Mutations in a minibinder designed against a Streptomyces barstar family protein

Target sequence: MEEVVHLDGGQISTKSGFYCALGEAVNGPGGYFGSNLDALADCISSGFGEGPPARIIWRNFQASQESLDRAFLDSIVGLMREFRVDLATC

Starting binder, 92 residues: MSREELERNIEILSGLAERLAGKSSDEVARILRSLPPETREALEELRRMRKSKKNRRIIDALVRGRFSQKPEKIVDFIRYSAAYLRELLRRQ

Modelled complex:
Amino acid sequence: MEEVVHLDGGQISTKSGFYCALGEAVNGPGGYFGSNLDALADCISSGFGEGPPARIIWRNFQASQESLDRAFLDSIVGLMREFRVDLATC
Amino acid sequence: MSREELERNIEILSGLAERLAGKSSDEVARILRSLPPETREALEELRRMRKSKKNRRIIDALVRGRFSQKPEKIVDFIRYSAAYLRELLRRQ
């Protein structure tokens, strides 16, 4: 339950890529942890799959910022804050 | 999973998602319970990739047609599965 997962922003350039990277980070190869904001909220709150990690470290975040729109990133940050998942960007 | 296997499973899963799109819950359940052998095998390959028992149960429920979720969530999950395999293919 108290796990930390890592995302590599250098490998995340689309919304789909984000969800795939997160699913793999949380649940291993082939893992699923949501495919859109509603599905992600369901997974965090007790929907499909495993419970949320305690912390997500999004490395190389600037590379993702260059590819993903601000509204999407703000939505992810807001969702994580709402459900008390610690999201760190570096 | 080989490049050929990824390409095949992407095509199969994408086709399944298209077949289920717009269908009622009853129709989705019926289709999922009568999947062609190649489609069932594609889902089994996805199942074997996963280390989490809970995550494997999602695929088990899907194959048995016992999903209680809305039809569009089932379609989204299958589309996600195809997208994930495309991501693996891109990494090769």

The site centred on a target loop running from P29 to N36, flanked by helical residues such as C20 and E24 and by a loop carrying F48. From the binder's helix 5, F77, Y80 and Y84 lay against target Y32, C20 and G30, while K73 and R91 formed salt bridges with target D42 and E24. Binder R50 and N55 hydrogen bonded to the backbone of target G30 and Y32, and binder I58 touched target F48.

All structures and effects described here are unverified predictions from a structural model, not measurements. Each mutant was built on the incumbent, the best design up to that point, and compared with it. Mutations always refer to the binder.

N55I, in helix 4, was predicted to destabilize the complex severely. The asparagine had touched target N27 and hydrogen bonded to the backbone of target Y32, whereas the mutant could not be placed reliably on the target. Isoleucine has no polar group to offer, so it probably left that backbone without a partner.

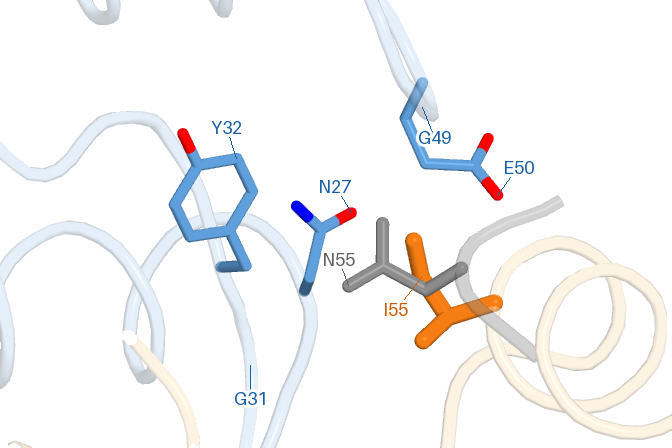
N55I near target N27 and Y32, with the old side chain in gray, the new one in orange and target residues in blue. The close-ups each come from a single predicted structure, whose polar contacts are dashed; the discussion ignores those that don't recur across predictions.

Y80W, in helix 5, lowered predicted affinity. The tyrosine had nestled among target C20, G31, Y32 and S35 and hydrogen bonded to the G31 backbone. With tryptophan the binding mode became uncertain, perhaps because a double ring is too broad for this space.

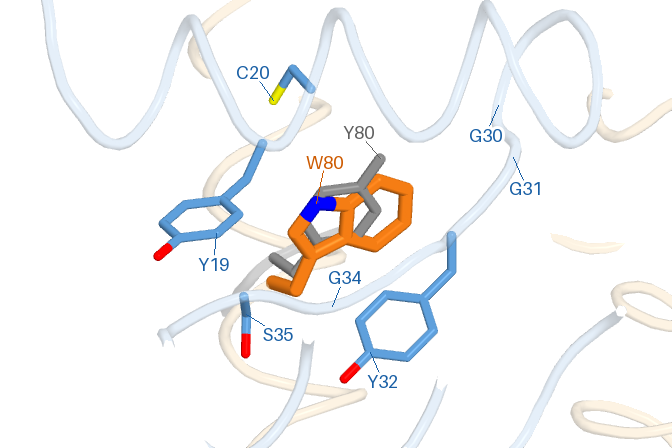
Y80W beside target C20, G31, Y32 and S35.

Y80Q was also a predicted loss, again without a dependable arrangement of the two chains. Glutamine can donate a hydrogen bond, but its flexible chain may be a poor substitute for a flat ring against target C20 and Y32.

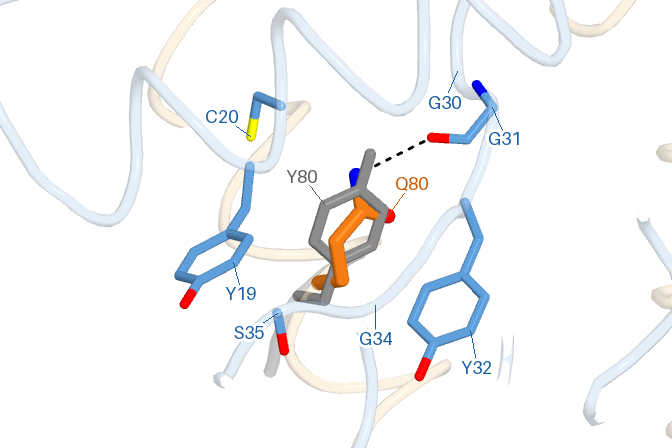
Y80Q with target C20, G31 and Y32.

D76E+A83L, both in helix 5, left predicted affinity about the same. Binder position 76 grazed target S35 and N36 before and after, with glutamate also brushing Y32 and A39, and position 83 stayed at the fringe of target S16 and C20. Neither longer side chain found a firm contact, and the starting design remained the incumbent.

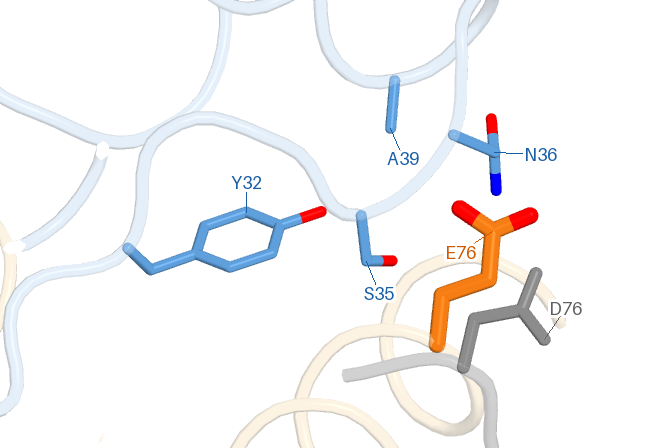
D76E near target Y32, S35, N36 and A39.

Y80E brought a large predicted loss, and the model gave no trustworthy complex. Glutamate lacks the ring and normally cannot donate a hydrogen bond. It would also put a negative charge near the backbone carbonyl of target G31, which may explain why it fared worse than glutamine.

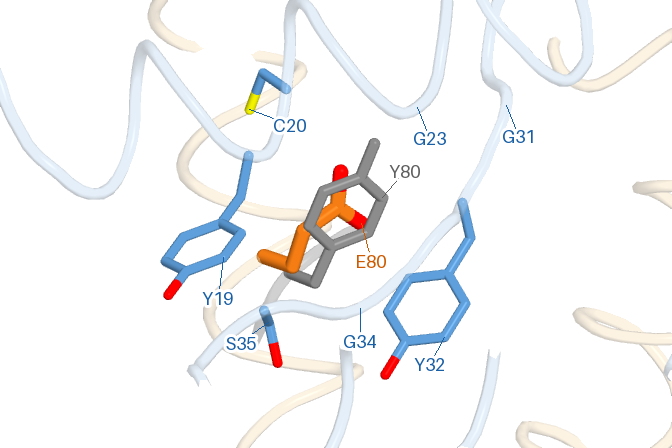
Y80E among target C20, G31, Y32 and S35.

Y80H was predicted to stabilize the complex and became the incumbent. Histidine kept the contacts with target C20, Y32 and S35 and the hydrogen bond to the G31 backbone. Nearby, binder D76 gained hydrogen bonds to target Y32 and the S35 backbone, although binder Y84 lost hold of target E24. A compact ring with a donor may suit this spot best, possibly by letting the helix settle closer to the loop.

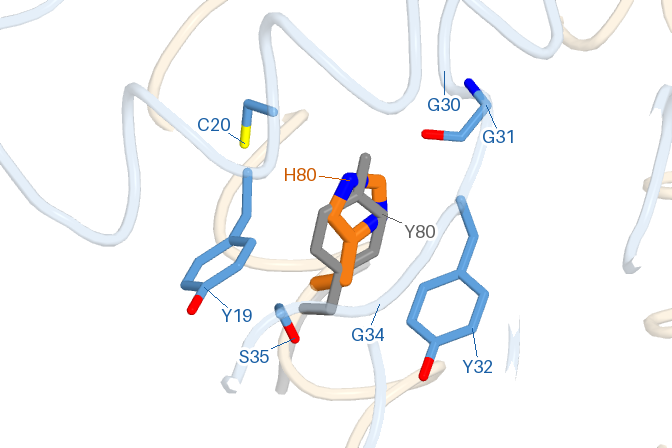
Y80H next to target C20, G31, Y32 and S35.

With N55Q+D76H, predicted affinity decreased. Binder Q55 preserved the bond to the target Y32 backbone and added contact with N27 and Y32. Binder D76 had hydrogen bonded to target Y32, S35 and N36, but histidine retained only N36. That thinned network is the likelier cause, though the two mutations were made together.

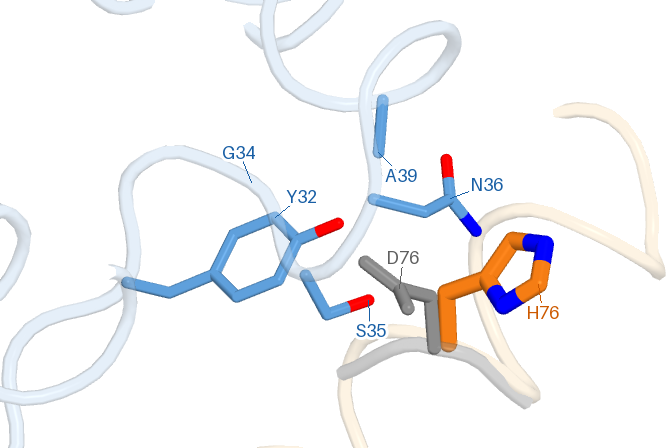
D76H facing target Y32, S35 and N36.

H80Q+R90F was predicted to destabilize the complex greatly. No reliable placement remained to show what had replaced the histidine's contacts. Binder R90, in helix 5, had only skimmed target Q11, so suspicion falls on position 80, where glutamine had already fared poorly, but F90 may have contributed.

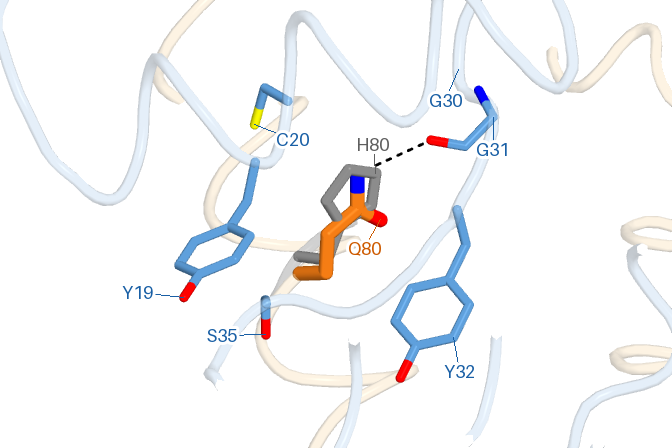
H80Q with target C20, G31, Y32 and S35.

L46M, in helix 3, gave a predicted gain and was carried forward. Neither leucine nor methionine made steady contact with the target, and the only new contact was between binder N55 and target Y32. The contacts do not really explain the result, though a shift in the binder's own packing is possible.

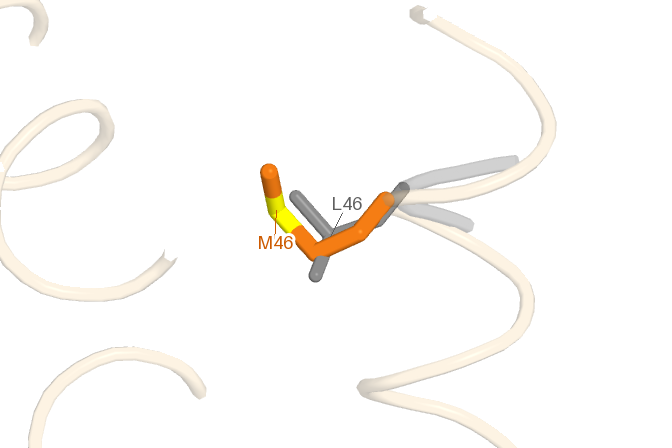
L46M, with no target residue close enough to be drawn.

K51E+A83F increased predicted affinity, and both mutations were kept. Binder position 51, in a loop, rested against target P29 with either charge. At position 83, alanine had scarcely reached the target, whereas phenylalanine lay against S16 and S35. Filling that gap is a plausible source of the gain, although the pair was not separated. Binder K54 also picked up target F48, while binder H80 lost C20.

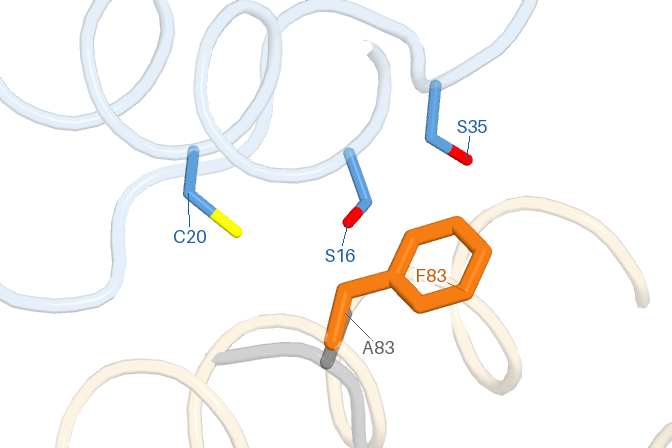
A83F beside target S16, C20 and S35.

D76W produced a predicted loss. Tryptophan reached target D38 and A39 and kept a main-chain hydrogen bond to S35, but gave up the aspartate's side-chain bonds to Y32, S35 and N36. As with histidine here, binder H80 also lost contact with target S35. Added surface apparently could not replace a small hydrogen bond acceptor fitted to the loop.

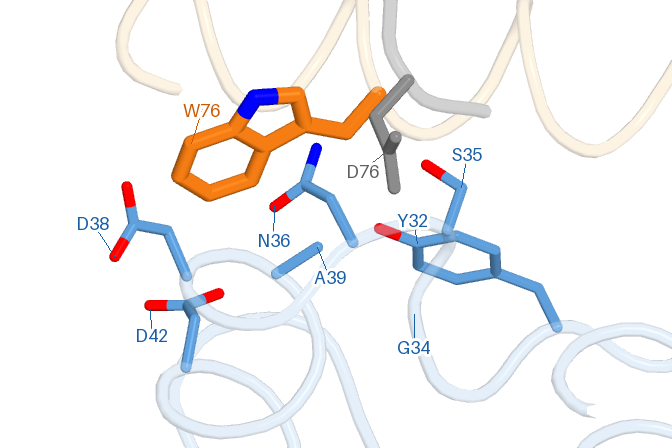
D76W near target Y32, S35, N36, D38 and A39.

R50N+K73F was predicted to stabilize the complex and became the new incumbent. In the binder's loop, N50 held the target G30 backbone as arginine had. In helix 5, F73 gave up the salt bridge to target D42, kept contact with F48 and added Y32 and C43. Binder H80 regained target C20 and hydrogen bonded to S35, while binder D76 lost part of its bonding to S35. An aromatic cluster may be worth more here than an exposed ion pair, but the effect of F73 was not isolated.

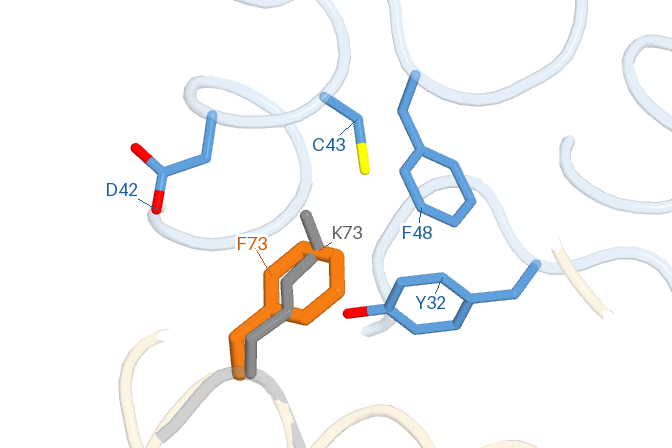
K73F among target Y32, D42, C43 and F48.

E87I, in helix 5, decreased predicted affinity. Both side chains touched target C20 and no other contact changed, so the contacts leave the loss unexplained. This edge position may simply suit a polar residue better than a branched hydrophobic one.

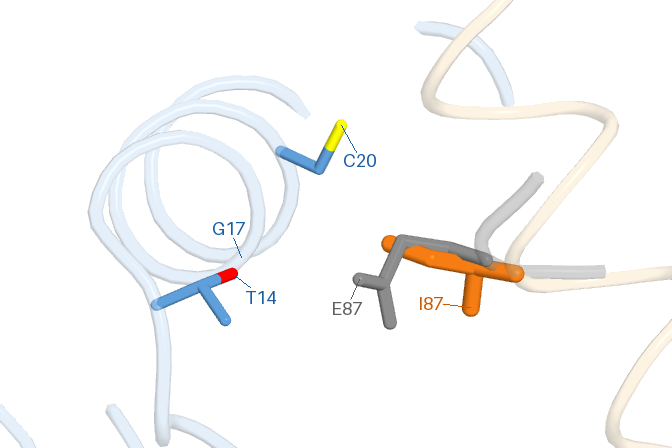
E87I with target T14, G17 and C20.

N55Q on its own made little predicted difference and was not adopted. Glutamine kept the bond to the target Y32 backbone and lay against N27, Y32 and F48, while binder S52 and K54 lost contact with N27 and F48, respectively. Set beside N55I, this suggests that the amide matters more than its exact reach. It also points to D76H as the cause of the earlier paired loss, albeit on a different incumbent.

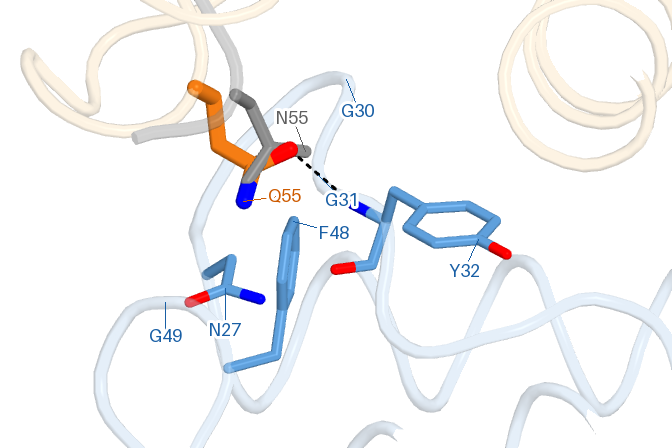
N55Q near target N27, Y32 and F48.

R90M was essentially neutral for predicted affinity, and the incumbent stood. The arginine's glancing contact with target Q11 disappeared, and methionine found no steady partner. Binder position 90 therefore seemed to add little to the interface.

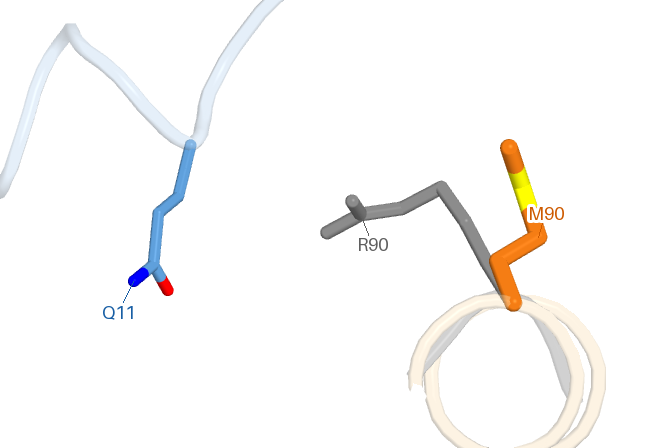
R90M and target Q11.

D76E+F83L was predicted to destabilize the complex. Binder E76 still hydrogen bonded to target Y32, S35 and N36, though no longer to the S35 backbone. Binder L83 touched target S16 but not S35, and binder H80 lost S35 too, while binder Y84 recovered its bond to target E24. The same two residues had been neutral when they replaced a loosely engaged aspartate and an alanine. Here they displaced well-seated side chains, and either could have caused the loss.

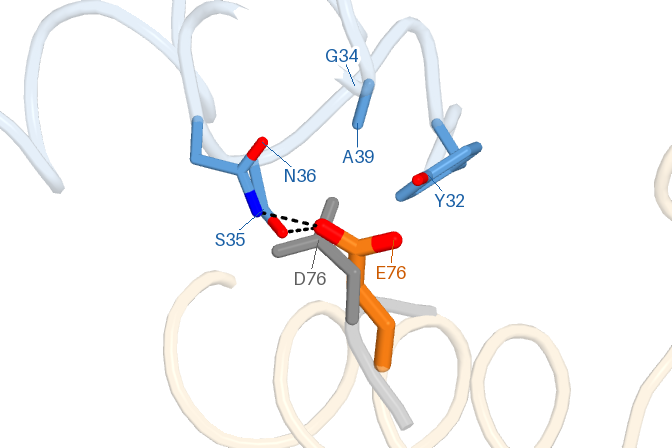
D76E facing target Y32, S35 and N36.

S52N, in the loop before helix 4, raised predicted affinity and took over as the incumbent. Asparagine kept the serine's contact with target N27 and added a hydrogen bond to target E50. Binder K54 meanwhile traded its contact with target F48 for a bond to the G49 backbone. The longer polar side chain probably bridged a distance that serine could not.

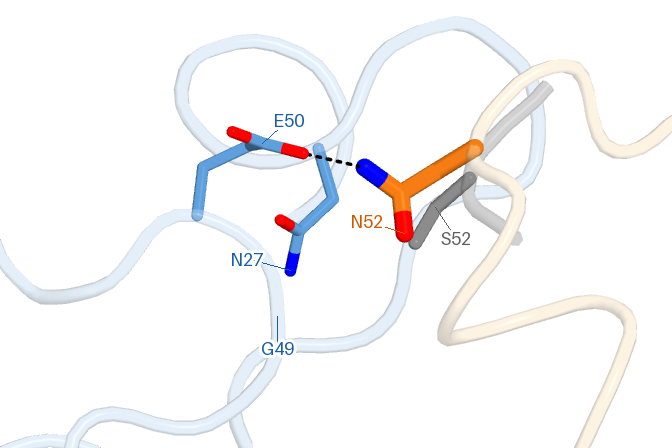
S52N beside target N27, G49 and E50.

N52I+F77W led to a steep drop in predicted affinity and was discarded. Binder I52 lost target N27 and E50 and touched G28 instead. Its neighbours slipped too, with binder N50 losing its close fit against target G30 and binder E51 its backbone pairing with target P29. In helix 5, W77 met target Y32 as phenylalanine had. The disturbed loop implicates isoleucine, although the bulkier tryptophan cannot be cleared.

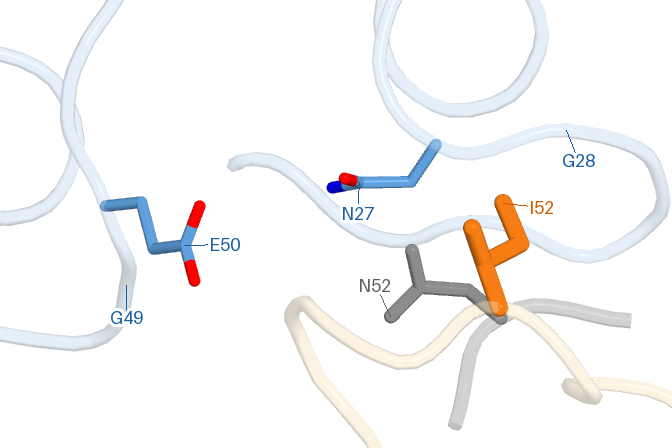
N52I near target N27, G28 and E50.

The best design overall was the one reached with S52N, carrying L46M+R50N+K51E+S52N+K73F+Y80H+A83F. Its predicted affinity was far higher than that of the starting binder, and its interface was modelled with confidence.

Final binder: MSREELERNIEILSGLAERLAGKSSDEVARILRSLPPETREALEEMRRMNENKKNRRIIDALVRGRFSQKPEFIVDFIRHSAFYLRELLRRQ

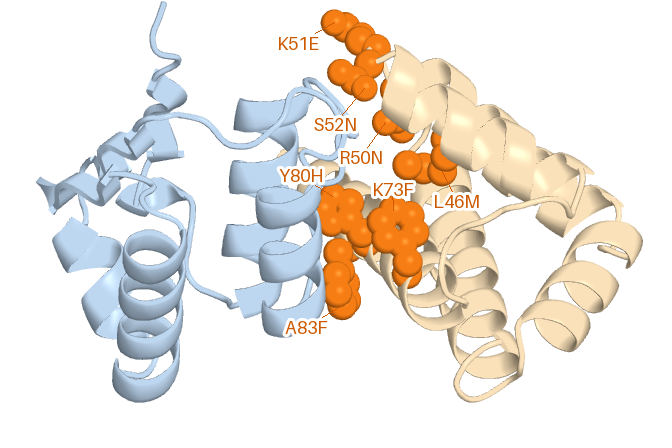
The whole final complex, with the target in pale blue, the binder in pale orange and side chains that differ from the start as orange spheres.

For this target, the predictions favored a binder that satisfies the exposed backbone of the loop from P29 to N36. Binder position 80 did best with histidine, a small ring bonding to target G31 and S35. Position 76 favored aspartate for target Y32, N36 and the S35 backbone, and position 55 an amide, asparagine or glutamine, for the Y32 backbone. In the binder's loop, N50 and E51 held the backbone of target G30 and P29, and asparagine at position 52 reached target E50.

Around these polar contacts the predictions favored phenylalanine at binder position 73, against target Y32 and F48, and at 83, against target S16 and S35, though each arrived with a second mutation. Methionine was favored at 46, away from the interface. Binder K54, I58, F77, Y84 and R91 completed the interface without being tested singly. The predictions argued against isoleucine at 55 and 87 and probably at 52, rings at 76, and tryptophan, glutamine or especially glutamate at 80.